The target is DNA polymerase IV from Bacillota, possibly a single domain of it. The site combines a hydrophobic patch of helix and strand residues with surrounding loops rich in polar and charged groups, and the binder is a helical minibinder of 72 residues. All structures and outcomes here are computed, with each verdict resting on a predicted interface rather than an experiment.

Target sequence: MNNFYASVECMLDPVLKKYPVAVCGSVEERHGIVLAKNYAAKAFGIKTGDAVWQAKQKCRNLVVVPPHFEEYIKYSKLARNVYQRYTDQVEPYGMDECWLDISGTDYTFGPPEKVANDIRETIKFELGLTISVGVSFNKIFASSIRI

Starting binder: QLPPLSKEDKIALELKMLFEGYQDEGGLEAFLAFVTSPDFIRNLAEASRSPRGRRILREAFEQIARAAARRQ

Here is the predicted structure of the unmutated complex.
């Protein structure tokens, strides 16, 4: 889920939705670097690892925010609670990804693509977050949702 | 209600966010340049002074390695 972090920031401060936004950390002391960004910032060519001054050269209206890790952890857990309504086979991968095994849920929740769309809409409606949801099938699982 | 995050926790989380961004953008060389930079190495050395910091960093790199293997 490549825009999870920026989505949380825009949910916490809705005015940010109007702007190109970069989440910039301080892993080095003098200048922050871009850790994540919304699509508007990406459209200006802002890349992960850009120094803040480089990102501002690419985009004069860029809004820079610090990461709010406690909120990322909180909303990651809340999102997993939504996923668990559909399956108890939820495997988190970091804060921003989950794999769901939805094998055998068709009779209750419908086909995998409907479940993916229901999850996306539920996360948006209940948590205010925009997430990317993909449906994947492989030999190990009958159906999987990567979020 | 959320537990406070240590500096070591934040370094690990920022490292994971950077890896994810670089992996999505095809920039493994840029990620390697970052983790070998003097500023990051100094932060890594500071965080590694305690057993807790060493464990946190080890776990972060192990998660990055597993994520890299899954993106084949």
């Amino acid at each position: 889920m490549n825009n999870f972090y920026a989505s949380v920031e825009c949910m916490l401060d809705p005015v940010l939705k109007k702007y190109p936004v970069a989440v910039c950390g301080s892993v080095e002391e003098r200048h922050g670097i871009v850790l994540a960004k919304n699509y508007a910032a990406k459209a200006f060519g802002i890349k992960t690892g850009d120094a803040v001054w480089q990102a501002k050269q690419k985009c004069r209206n860029l809004v820079v925010v610090p990461p709010h890790f406690e909120e990322y952890i909180k909303y990651s857990k809340l999102a997993r609670n939504v996923y668990q309504r559909y399956t108890d086979q939820v495997e988190p991968y970091g804060m921003d990804e989950c794999w769901l095994d939805i094998s055998g849920t068709d009779y209750t929740f419908g086909p995998p693509e409907k479940v993916a769309n229901d999850i996306r809409e539920t996360i948006k409606f209940e948590l205010g977050l925009t997430i990317s949801v993909g449906v994947s099938f492989n030999k190990i699982f009958a159906s999987s949702i990567r979020i | 209600q959320l537990p406070p995050l240590s500096k070591e926790d934040k370094i690990a989380l920022e490292l994971k966010m950077l890896f994810e961004g670089y992996q999505d953008e095809g920039g493994l060389e840029a990620f390697l340049a970052f983790v070998t930079s003097p500023d990051f190495i100094r932060n890594l050395a500071e965080a590694s002074r305690s057993p807790r910091g060493r464990r946190i960093l080890r776990e972060a790199f192990e998660q990055i390695a597993r994520a890299a293997a899954r993106r084949q």

Each candidate makes substitutions in the binder and is compared with the baseline, the best design up to that point.

The first candidate combines Y22H and R71D. Y22, in helix 1, lies against target T48 and G49, while R71, in helix 4, forms a salt bridge with target E97 and sits near target R146. The pair is predicted to be damaging. H22 keeps only T48, and D71 pairs with R146 instead of E97. Losing the E97 bridge may be the cost, though this candidate cannot separate the substitutions.

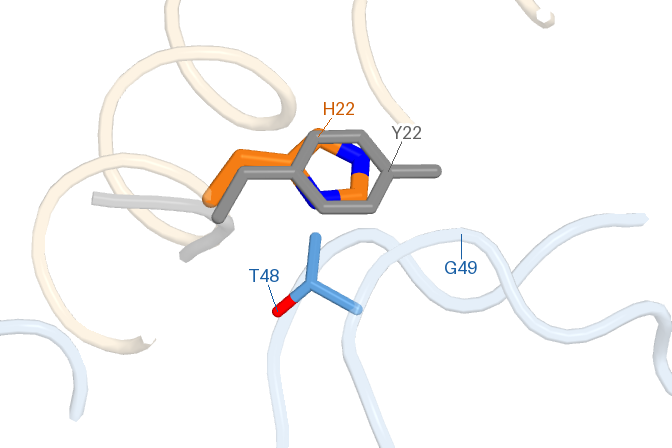
Y22H beside target T48 and G49, with the old side chain gray, the new one orange and target residues blue. Here and below, any dashes link polar atoms that lie close in one sampled model; the description keeps to bonds found in a majority of the models.

E14T shortens a helix 1 glutamate that touches target G25, V27, L35 and F69 and hydrogen bonds to the V27 backbone. It is predicted to be tolerated, leaving the baseline unchanged. Threonine loses the hydrogen bond but still meets V27 and L35, which suggests that this packing matters more than the charge.

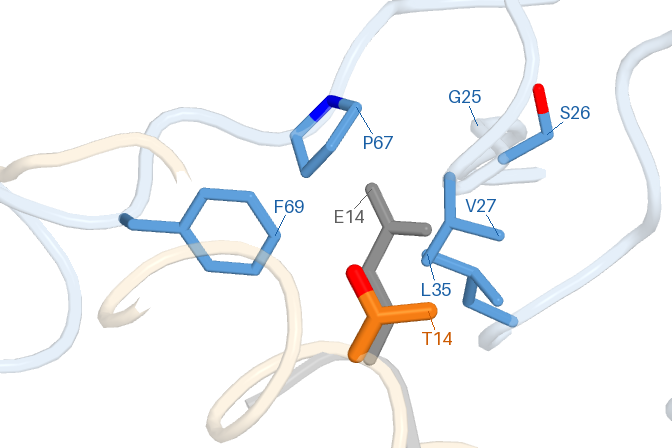
E14T among target G25, V27, L35 and F69.

Next come L5Y and M17A. L5, in the opening loop, rests on target F69, E70 and I73, and M17, in helix 1, reaches target Y5, L35, F69 and Y72. Together they are predicted to be severely damaging. The new tyrosine misses I73, alanine retains only target Y5, and binder K10 leaves F69. Poorer coverage of the hydrophobic patch is the likely cause.

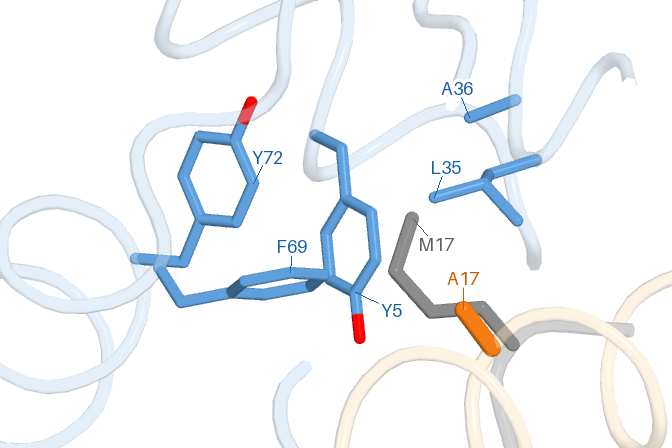
M17A with target Y5, L35, F69 and Y72.

K16Y and Q63E replace residues in helices 1 and 4 that have no steady contact with the target. This candidate is predicted to be advantageous and becomes the baseline. Y16 lies against target Y93 and G94, and E63 hydrogen bonds to the G94 backbone. Aromatic packing and a polar anchor plausibly extend the interface, but their separate shares are unknown.

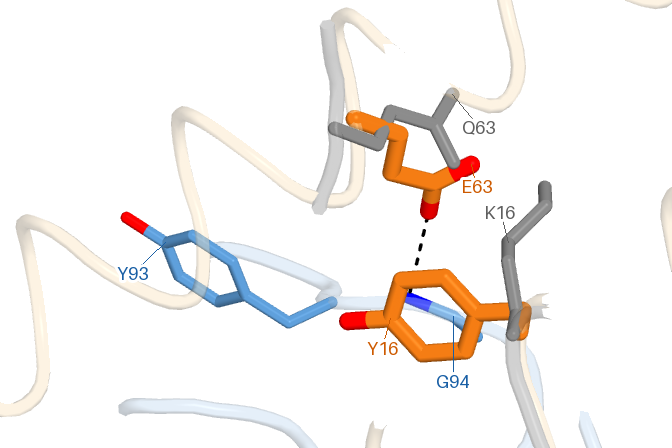
K16Y and Q63E near target Y93 and G94.

Y22H now appears alone, replacing the tyrosine over target T48 and G49. The substitution is predicted to be advantageous and is carried forward. H22 touches only T48, but the backbone of binder G21 gains a hydrogen bond to T48, binder F34 reaches G49, and binder D39 forms a salt bridge with target R30. The smaller ring may let its neighbors settle closer. This points to R71D as the earlier liability, although the baseline differed.

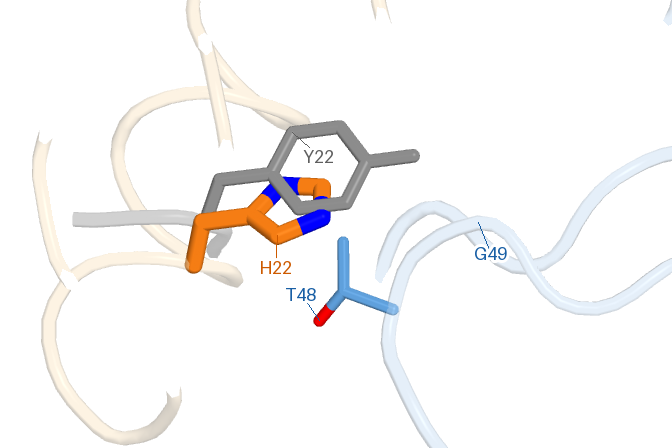
Y22H next to target T48 and G49.

T36R changes a helix 2 residue with no consistent target contact. The prediction is that it is strongly damaging. Arginine finds no partner either, yet the Y16 contact with target Y93, the G21 bond to target T48 and the D39 bridge to target R30 all disappear. Local contacts do not explain these losses.

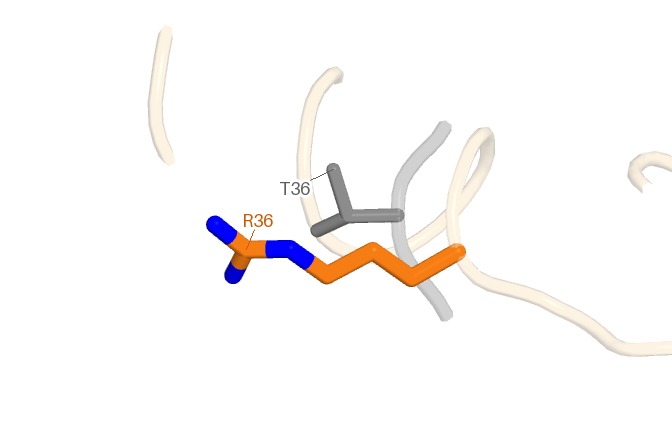
T36R, with no target residue close enough to be drawn.

In helix 3, F40K is paired with R42I. F40 covers target V27 and I33, while R42 sits near the like-charged target R30. The combination is predicted to be highly damaging. Neither new residue holds a contact, and binder E14 and G21 lose hydrogen bonds to target V27 and T48. Losing a hydrophobic ring probably outweighs any relief of repulsion.

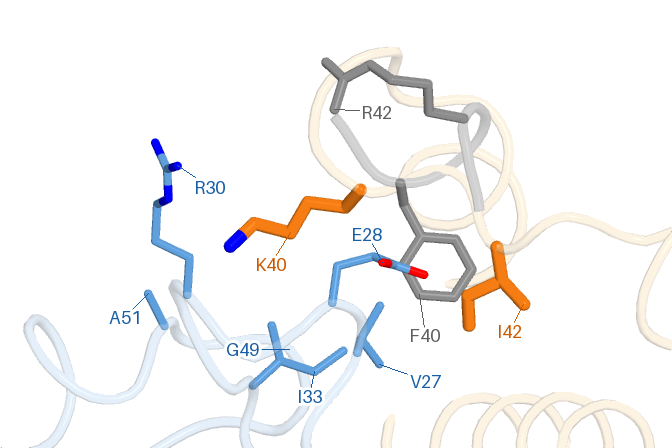
F40K and R42I near target V27, R30 and I33.

E25D trims a helix 1 glutamate that forms a salt bridge with target K37, touches target K47 and T48, and hydrogen bonds to T48. It is predicted to be damaging. Aspartate keeps the T48 hydrogen bonds and K47 contact but loses the bridge, apparently because it is too short to reach K37.

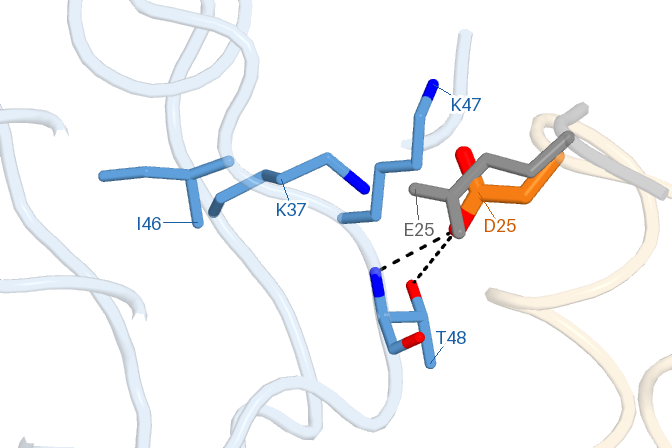
E25D with target K37, K47 and T48.

Another candidate joins E14R to R66F. In this baseline E14 hydrogen bonds to the backbone of target S26 and V27 while packing beside them, and R66, in helix 4, leans on target Y93. These substitutions are predicted to be severely damaging. The binder has no reliable placement, so new contacts cannot be read. A long, positive side chain may not fit the space E14 occupies.

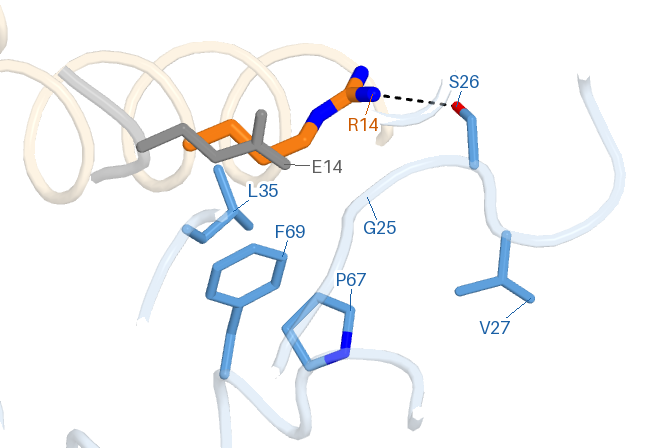
E14R among target S26, V27, L35 and F69.

R66F is then combined with L13A. R66 touches target Y93, and L13, in helix 1, meets target F69 and M95. The result is predicted to be damaging. F66 stays on Y93, while A13 keeps F69 but loses M95, a plausible hydrophobic cost. Since a pose survives with F66, E14R is the likelier cause of the preceding collapse.

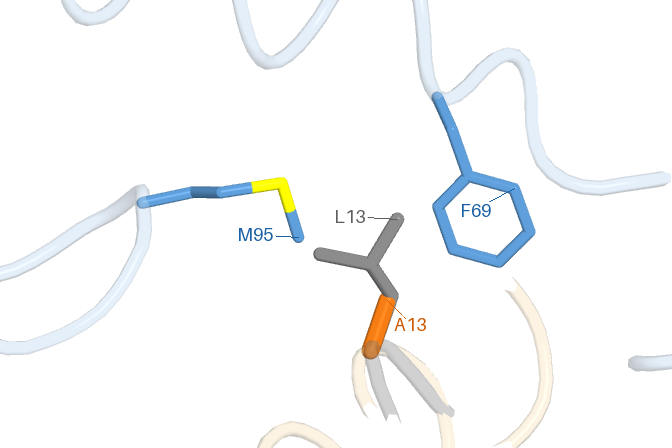
L13A beside target F69 and M95.

E14A and L18A shrink helix 1 residues that together cover target G25, V27, I33, L35 and F69. This pair is predicted to be very damaging. A14 only grazes L35 and F69, A18 only grazes L35 and target T48, and the binder's D39 bridge is lost. Methyl groups seem too small to cover this surface.

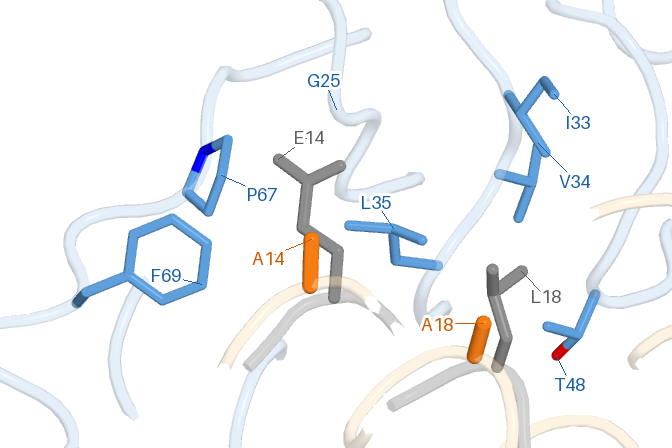
E14A and L18A over target I33, L35, T48 and F69.

D39W replaces the helix 3 aspartate paired with target R30. It is predicted to be strongly damaging. Tryptophan lands on target I33, while binder Y16 and E20 lose their packing on target Y93 and Y5. The added hydrophobic contact apparently cannot repay the lost salt bridge, and its bulk may shift the binder.

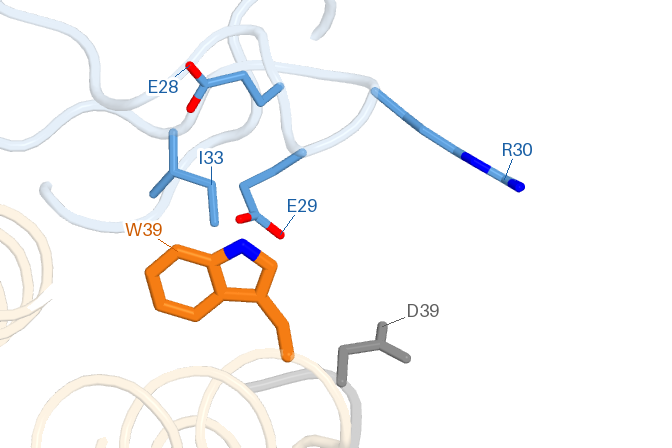
D39W near target E28, R30 and I33.

M17I comes with E25Y. M17 now sits among target Y5, L35, Y72 and M95, and E25 holds target K37 and T48. Together they are predicted to be highly damaging. I17 keeps its neighbors and adds target F69, whereas Y25 lies on T48 and target G49 without the salt bridge or hydrogen bonds. Binder D24 takes over K37, evidently without compensating. The polar losses are the clearer suspect, though branched isoleucine may also fit poorly.

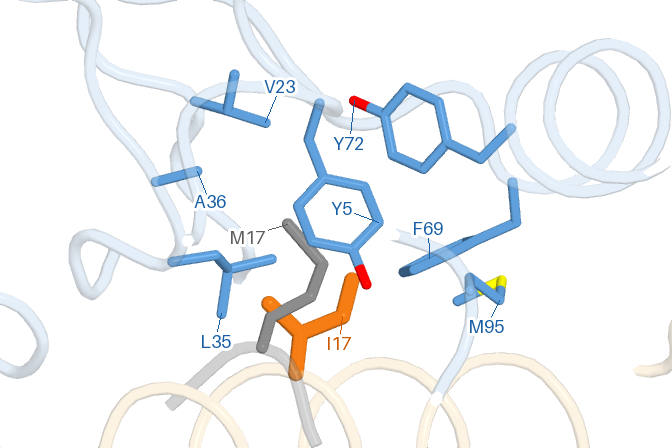
M17I among target Y5, L35, F69, Y72 and M95.

E14A returns with R71K. E14 packs on and bonds to the target loop around V27, and R71 pairs with target E97. The prediction is again strongly damaging. A14 retains only target L35, while K71 keeps the bridge but approaches the like-charged target R146. Unlike threonine, alanine gives up V27, which may matter, though E14A never appears alone.

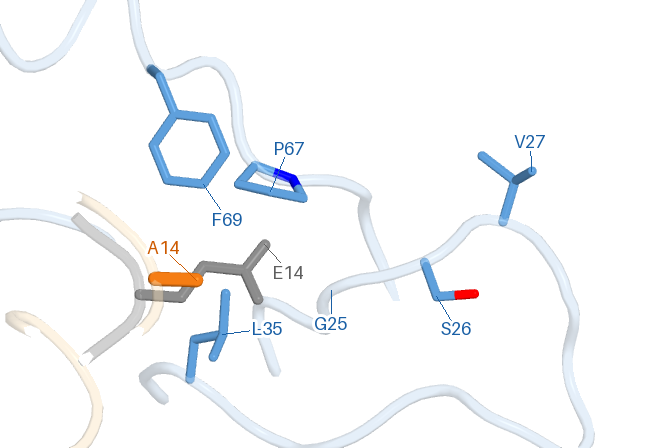
E14A with target G25, V27, L35 and F69.

L13F enlarges the leucine on target F69 and M95. It is predicted to be damaging. The ring adds target Y72 and I73, but binder Y16 leaves target Y93 and binder E63 loses its bond to target G94. Extra bulk here may displace the neighboring part of the interface.

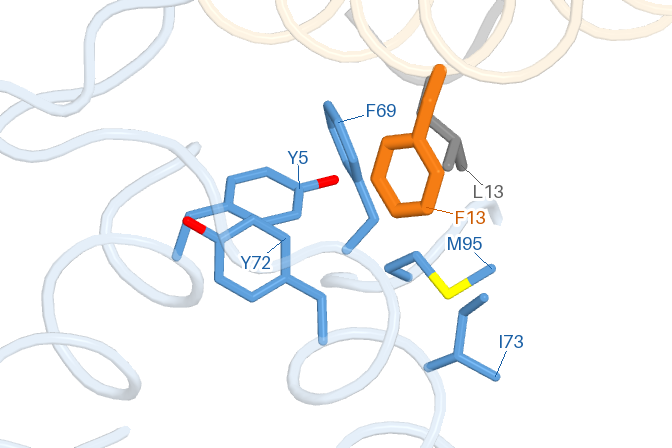
L13F among target F69, Y72, I73 and M95.

L13M and M17H alter the residues covering target F69 and M95 and target Y5, L35 and Y72. They are predicted to be severely damaging. No dependable pose emerges. A polar histidine in this hydrophobic patch is a plausible cause, but it is not isolated.

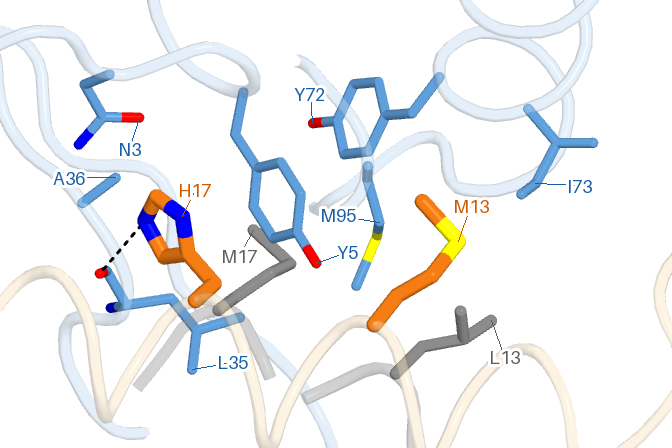
M17H and L13M near target Y5, L35, Y72 and M95.

The best design carries K16Y, Y22H and Q63E. It is predicted to improve on the start and has a confidently modelled interface.

Final binder: QLPPLSKEDKIALELYMLFEGHQDEGGLEAFLAFVTSPDFIRNLAEASRSPRGRRILREAFEEIARAAARRQ

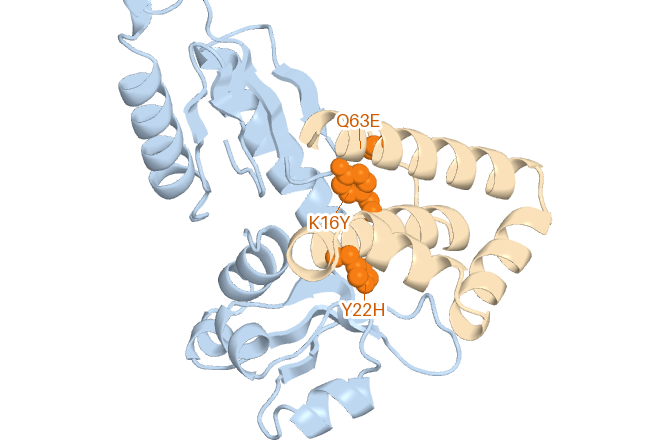
The final complex, with the target pale blue, the binder pale orange and side chains that differ from the start as orange spheres.

Against this target, the predictions favor a helix 1 that covers the hydrophobic patch with medium-sized side chains: L13 on target F69 and M95, M17 among target Y5, L35 and Y72, and L18 on target I33 and L35. Binder F40 extends that cover to target V27. Position 14 appears to need enough side chain to meet V27 and L35, with glutamate or threonine serving.

Around this core, the predictions favor binder Y16 and E63 together at target Y93 and G94, histidine at binder position 22 beside target T48, and salt bridges from binder E25 to target K37, D39 to R30 and probably R71 to E97. They disfavor shortening E25, adding bulk at 13 or 39, and placing arginine at 36. On the weaker evidence of paired substitutions, they also disfavor alanine in the core, positive charge at 14 or 40, and histidine at 17.